Engineer: The target is a DUF1795 domain-containing protein from Actinomycetota.

Target sequence: MRLSSHGLSAVLPSGWEGAFTTAREAPAVRTAAGVTTRAVPSLPTLHLANFALPPDRGDFGSGAVDVMGARHAFVSVLEYGPECVGTALFSEAGLPRHLTAGDFSPRALQRTRSGQAGLQVFFTEAGRAFCLYVVLGHRGNAATLAGEVSRTLANVTIGPAA

Starting binder: MAKRIRFRLKGKYEYLEIEVYPPDVAVQKDPYEDDTILNVYMPEDYSDEEVKEVKKVVERILKEKGIEYEVL

Co-folded model of the target and the binder:
Amino acid sequence: MRLSSHGLSAVLPSGWEGAFTTAREAPAVRTAAGVTTRAVPSLPTLHLANFALPPDRGDFGSGAVDVMGARHAFVSVLEYGPECVGTALFSEAGLPRHLTAGDFSPRALQRTRSGQAGLQVFFTEAGRAFCLYVVLGHRGNAATLAGEVSRTLANVTIGPAA
Amino acid sequence: MAKRIRFRLKGKYEYLEIEVYPPDVAVQKDPYEDDTILNVYMPEDYSDEEVKEVKKVVERILKEKGIEYEVL
């Protein structure tokens, strides 16, 4: 399956689903001058999973991660506003495409759920700032699931938004 | 690894805006059901003092807005 929107594209392996969703809330990022800026509104968030994605789900997987089995993974790629590009938090170069079991921890989860482990990475690619968020259904399967997620992320391309 | 402070806000705050000063801080909000998880991420090289200062700023904002919360 192929999908693309706003300069992001993905070619999904067998057993994987993907969708672009409108962000429920644009991530809030602050300027040095104290002026509140909103992340670019209406930019789609990319969600990927090796299970059926519930249509009513949050940016960080609420509603979806709640129904995950032990061999499932949920991936979210969320974009931030242009003021984030080049800052220390977003200084990692490019989407991480080679994940291992050791990259995942229950402490990285937005909401703690028994057995689950997560990953949160902030990065910049193609002059655009993003967060990668991944939830694994059970940490006992992290080596296998990290491999599946890595193969799926290898087929994600990030280019200019135009 | 980014440094993180987590809060549980008592209530589903879908439209809450939080303004934090310095430019390297990202705020993520996950409202779901009857609470909201708020994560504040900072660069790995923030000192313990800088992290504490960010925490104080966030707590002040939440108190000013009348939001009941706990630190996780």

Analyst: All structures and effects on binding here are a model's predictions, plausible estimates rather than measurements.

Engineer: Does Ala26Val/Asp30Gln/Tyr32Phe in the binder reduce binding to the target?

Analyst: No, predicted binding increases, and this becomes the current lead. The pose shifts, and Val26 adds target Leu89 to the alanine's contacts with Tyr80, Phe90 and Phe122, plausibly filling that hydrophobic patch better. Gln30 gives up a salt bridge to target Arg111 and hydrogen bonds to Gln110 instead of Ser62. Phe32 lacks the hydroxyl that could bond to target Asp66 and rests against Arg111. No single replacement can take the credit.

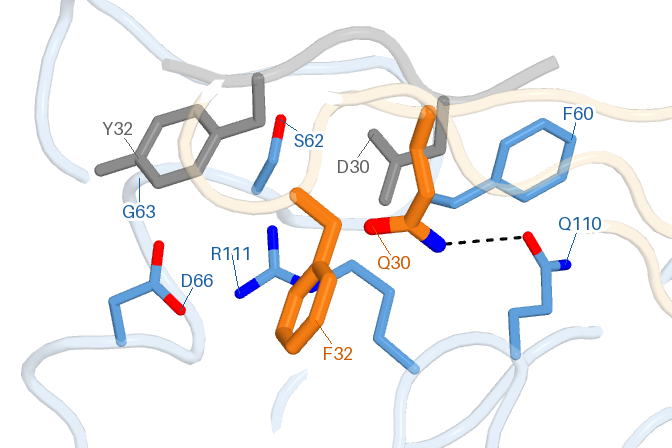
Asp30Gln and Tyr32Phe near target Ser62, Asp66, Gln110 and Arg111, with old side chains gray, new ones orange and target residues blue. Here and below, any dashes link polar atoms that lie close in one sampled model; some don't hold up in repeat predictions, and the text doesn't count them.

Engineer: How does Arg6Lys/Tyr21Asp/Pro31Ala affect recognition of the target?

Analyst: Predicted recognition improves, so all three carry forward. Lys6 bonds to the target backbone at Gln110 as well as Leu109. Asp21 reaches target Thr36, where tyrosine had no stable partner, and Ala31 moves its backbone hydrogen bond from target Arg111 to Ser62. In the shifted pose, binder Asp24 also bonds to the target's Thr87 to Leu89 loop, which may help anchor it.

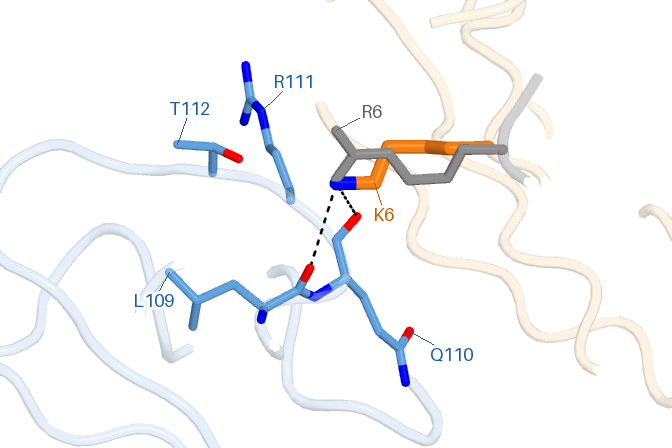
Arg6Lys beside target Leu109, Gln110, Arg111 and Thr112.

Engineer: After Glu19Leu/Ala31Met/Glu64Pro, does the binder attach better?

Analyst: No, it is predicted to attach far less well. Leu19 forfeits a salt bridge with target Arg38 and only grazes the surface, while Met31 keeps the backbone bond to target Ser62. Pro64 makes no lasting target contact, but proline could disrupt the binder helix it sits in. Binder Asp24 also loses some of its loop bonds.

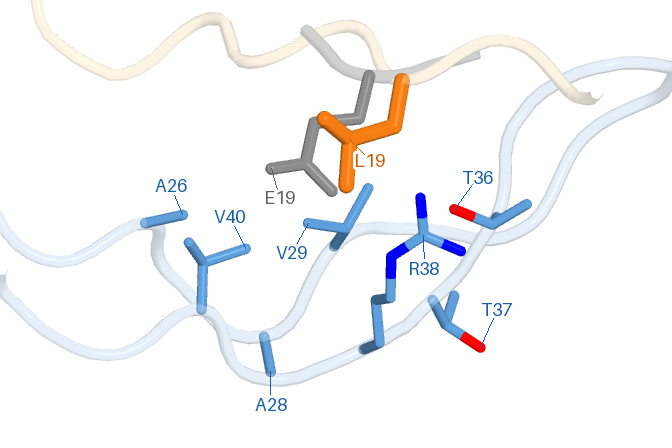
Glu19Leu near target Val29, Thr36 and Arg38.

Engineer: Does the Phe32Val variant hold on more tightly?

Analyst: Seemingly not; its predicted grip loosens sharply. From its binder loop, Phe32 now spans target Ser62, Val65, Asp66 and Arg111, whereas valine reaches only Arg111. As this is a lone replacement, it suggests that the broad ring matters and a small hydrophobic group is insufficient.

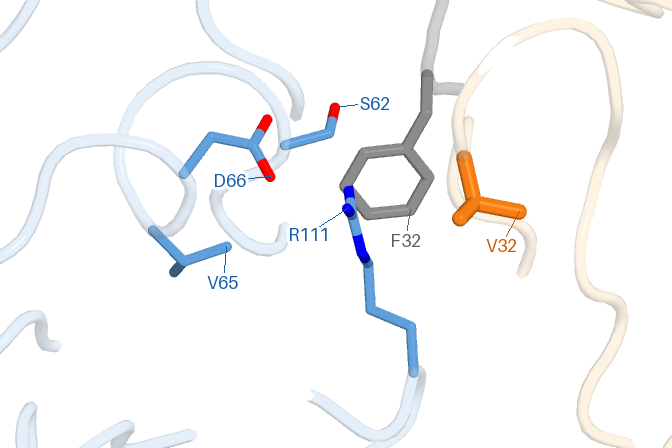
Phe32Val beside target Ser62, Val65, Asp66 and Arg111.

Engineer: Does Met1Gly reduce binding?

Analyst: No, predicted binding holds, and the current lead stays. Neither residue at the binder's N-terminus has a steady partner on the target, which probably explains the tolerance.

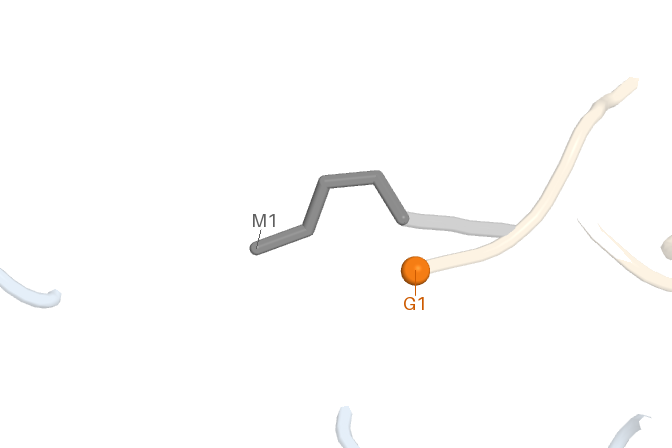
Met1Gly, with no target residue near enough to draw.

Engineer: What does Ile37Tyr do to recognition?

Analyst: Recognition is predicted to improve, making this the current lead. Both side chains lie against target Arg111 from the binder's third strand. An aromatic face may suit arginine's flat, charged group better, but the contacts alone don't explain the gain, and binder Asp35 even loses its salt bridge to that arginine.

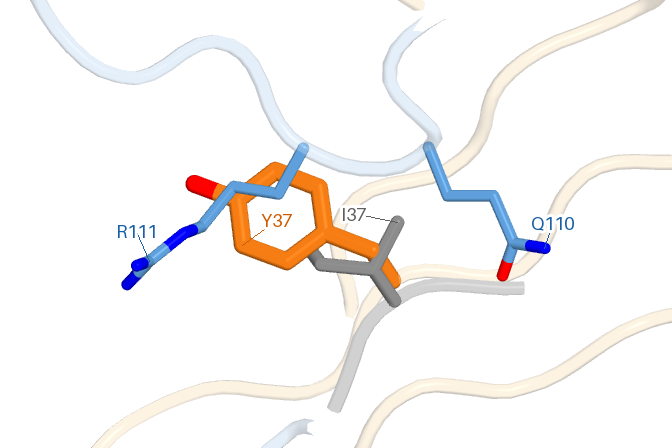
Ile37Tyr beside target Gln110 and Arg111.

Engineer: With Glu14Gly/Tyr37Arg/Pro43Arg, is attachment better than before?

Analyst: No, modelled attachment is much poorer. Gly14 removes a negative charge near target Asp56, but Arg37 sets a positive one against target Arg111. Arg43 keeps proline's contact with target Ala88 and loses Leu89, and binder Asp24 loses its backbone bonds to both. Repulsion and a disturbed loop contact could each contribute.

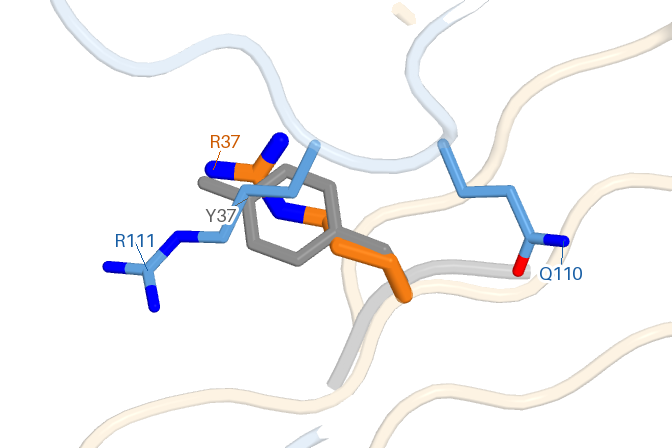
Tyr37Arg beside target Gln110 and Arg111.

Engineer: Does the Val26Trp/Gln28Tyr/Tyr37Trp variant grip more tightly?

Analyst: Apparently not; the computed grip is far looser. Trp26 leaves target Leu89 and Phe90 and reaches toward Pro27, Ala28 and Val29. Tyr28 still touches target Phe60 but loses glutamine's hydrogen bonds to Tyr80, Gln110 and Gln120. Trp37 stays on target Arg111 and adds Thr112. The pose shifts, perhaps because the second strand cannot accommodate so much bulk.

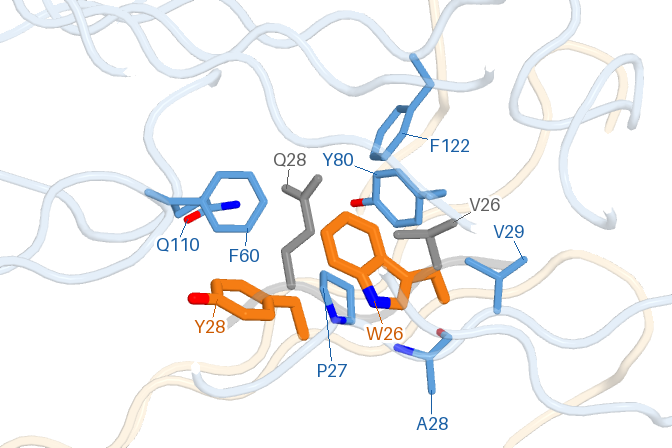
Val26Trp and Gln28Tyr among target Ala28, Phe60, Tyr80, Gln110 and Phe122.

Engineer: Does Arg4Ile/Tyr37Glu/Tyr41Val weaken binding?

Analyst: Yes, predicted binding falls steeply. Isoleucine's side chain cannot make Arg4's hydrogen bonds to the target backbone at Arg107 and Leu109. Val41 keeps target Leu89 and Phe122 but loses Gln120. Glu37 gains a salt bridge with target Arg111, which evidently doesn't rescue the combination as the pose shifts.

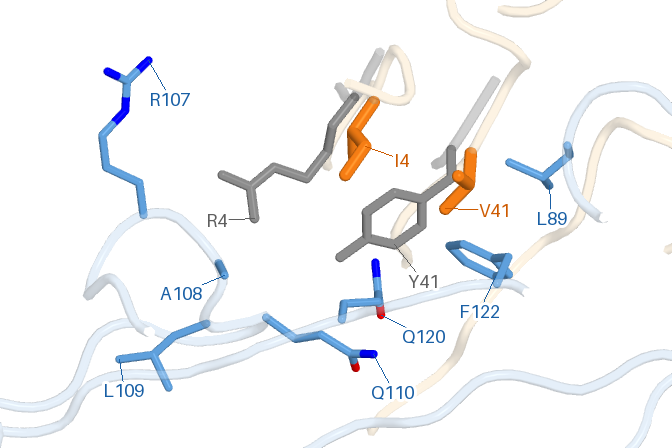
Tyr41Val and Arg4Ile near target Leu89, Arg107, Leu109, Gln120 and Phe122.

Engineer: How does Lys29Arg affect recognition?

Analyst: It looks essentially the same in the prediction, so the replacement isn't kept. Both residues only brush target Phe60 and Gln110, and the charge is conserved, so little changes at the interface.

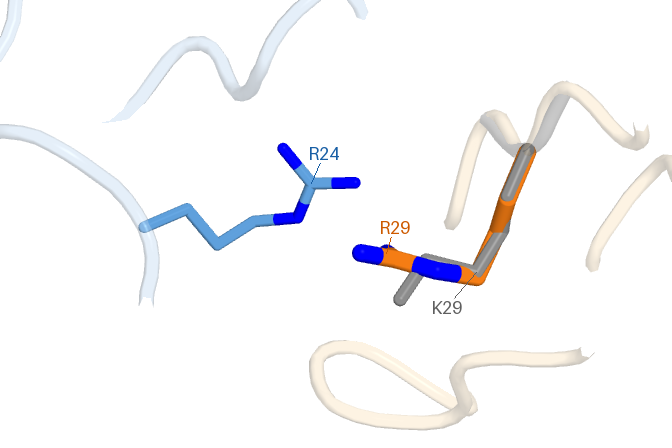
Lys29Arg with target Arg24.

Engineer: After Lys12Arg/Glu19Val/Tyr41Val, does the binder attach better?

Analyst: No, it is expected to attach about as before, and the current lead stands. Arg12 forms a new salt bridge with target Asp56, while Val19 gives up only a faint contact with target Val29. Val41 again loses target Gln120 while retaining Leu89 and Phe122. Either that loss is tolerable or the salt bridge offsets it, so Tyr41Val alone needn't explain its earlier showing.

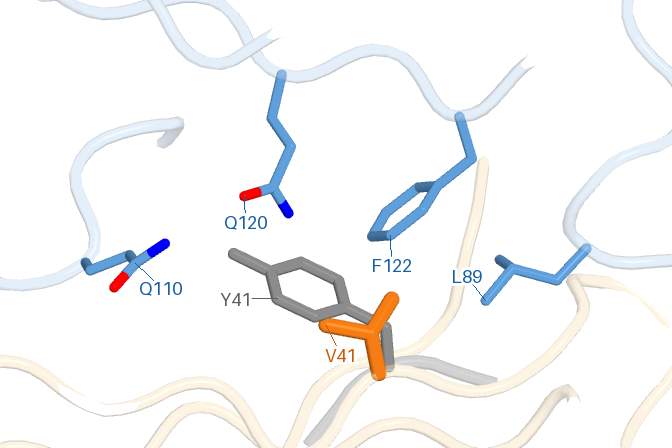
Tyr41Val beside target Leu89, Gln110, Gln120 and Phe122.

Engineer: Does the Pro23Ser/Gln28Ala/Tyr41Ala variant hold on more tightly?

Analyst: Seemingly not; its modelled hold is much weaker. Ser23 loses proline's contact with target Glu83. Ala28 merely touches target Tyr80, without glutamine's hydrogen bonds, and Ala41 retains only target Leu89. The pose shifts and binder Arg4 loses its bonds to the target backbone. Shortening these side chains probably leaves the central interface underfilled.

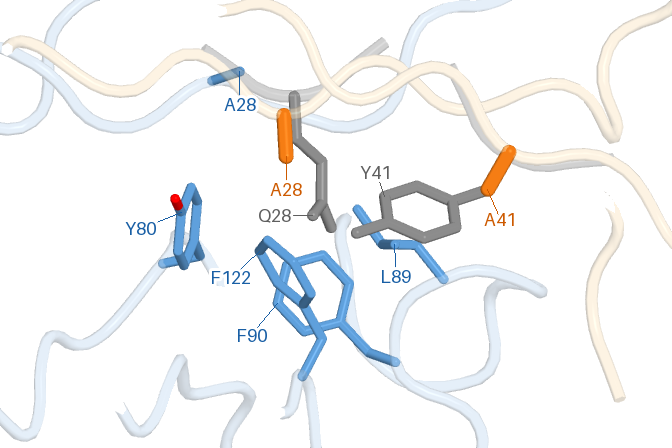
Gln28Ala and Tyr41Ala near target Tyr80, Leu89, Phe90 and Phe122, with the old binder laid onto the new pose.

Engineer: Does Glu17Gln/Pro23Asp/Ala31His reduce binding?

Analyst: Yes, the prediction is far worse, and the binder can't be placed reliably, so its new contacts are unknown. In the current lead, Glu17 skims target Arg24, Pro23 rests on target Glu83 and Ala31 bonds to target Ser62 through its backbone. Asp23 might repel Glu83, but that is conjecture.

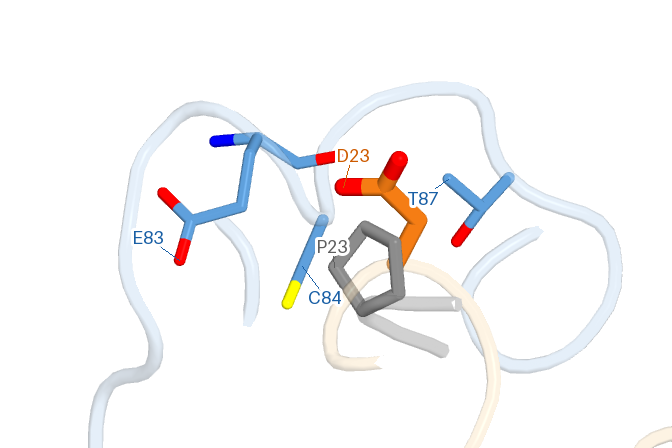
Pro23Asp near target Glu83, Cys84 and Thr87, with the variant laid onto the earlier design's pose.

Engineer: What is the effect of Pro43Ile on recognition?

Analyst: Predicted recognition suffers. Proline sits against target Ala88 and Leu89. Isoleucine touches Cys84, Thr87 and Leu89 and adds backbone hydrogen bonds to that loop. However, binder Pro23 loses target Glu83, binder Asp24 loses Thr87, and binder Arg4 loses its bond to Leu109. The local gains seem to come at the expense of the wider fit.

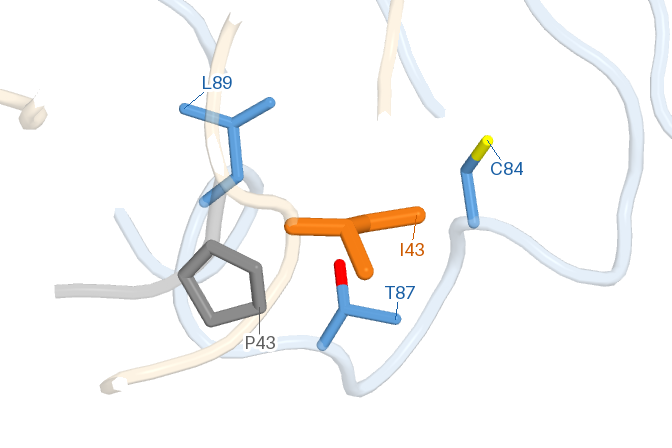
Pro43Ile near target Cys84, Thr87 and Leu89, with the old binder laid onto the new pose.

Engineer: With Glu14His/Lys29Ser/Tyr41Ile, does the binder attach better?

Analyst: No, computed attachment is poorer. His14 removes the like charge near target Asp56, and Ser29 stays peripheral. Ile41 keeps target Leu89 and Phe122 but loses Gln120. The pose shifts, and binder Arg4 leaves the target backbone to bond with Gln120 instead. Since valine at 41 is tolerated in one combination, this rearrangement may matter more than the missing ring.

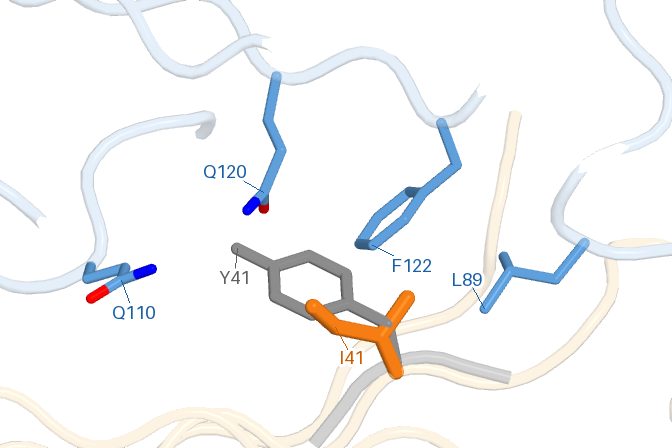
Tyr41Ile beside target Leu89, Gln110, Gln120 and Phe122.

Engineer: Does the Lys6Ser/Lys29Tyr/Phe32Asn variant grip more tightly?

Analyst: It seems not; the predicted grip slackens greatly and the pose shifts. Ser6 appears too short to keep lysine's bond to the backbone of target Leu109, and Tyr29 still hardly engages. Asn32 abandons target Ser62, Val65 and Asp66 and just grazes Arg111, echoing the loss of coverage with valine.

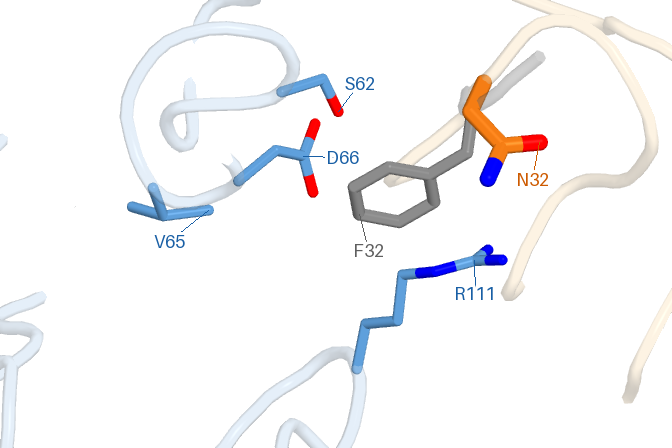
Phe32Asn beside target Ser62, Val65, Asp66 and Arg111.

Engineer: Which design is best overall?

Analyst: The one carrying Arg6Lys/Tyr21Asp/Ala26Val/Asp30Gln/Pro31Ala/Tyr32Phe/Ile37Tyr. It is predicted to bind far better than the start, with a confidently modelled interface.

Its sequence: MAKRIKFRLKGKYEYLEIEVDPPDVVVQKQAFEDDTYLNVYMPEDYSDEEVKEVKKVVERILKEKGIEYEVL

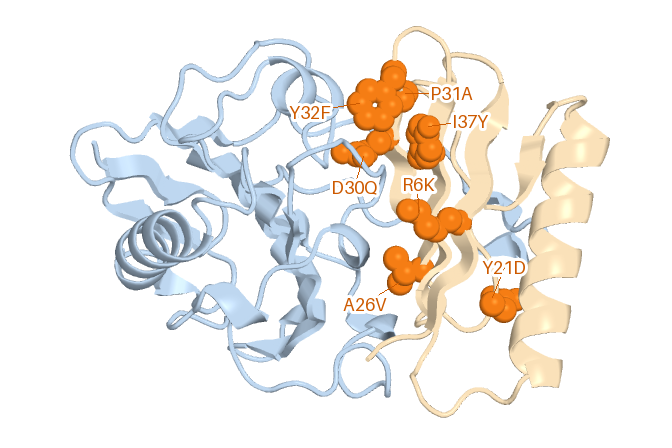
The whole final complex, with the target pale blue, the binder pale orange and side chains that differ from the start as orange spheres.

Engineer: What does this target want from a binder?

Analyst: The predictions favor aromatic rings around target Arg111: binder Phe32, which also covers Ser62, Val65 and Asp66, and binder Tyr37. They also favor Pro43 against target Ala88 and Leu89. These three positions have the clearest support, from single replacements.

Combined replacements and contacts suggest the rest. Long donors at binder 4 and 6 reach the target backbone at Arg107 and Leu109. Binder Pro23 rests on target Glu83, and binder Asp24 bonds to the backbone of Ala88 and Leu89. A compact hydrophobic residue at binder 26 fits target Tyr80, Leu89 and Phe90, while glutamine at 28 links target Tyr80, Gln110 and Gln120. Binder 41 needs enough hydrophobic bulk to reach both target Leu89 and Phe122.

The predictions lean against small residues at 32, large rings at 26 and 28, alanines at 28 and 41, positive charge facing target Arg111, and new contacts that displace established ones.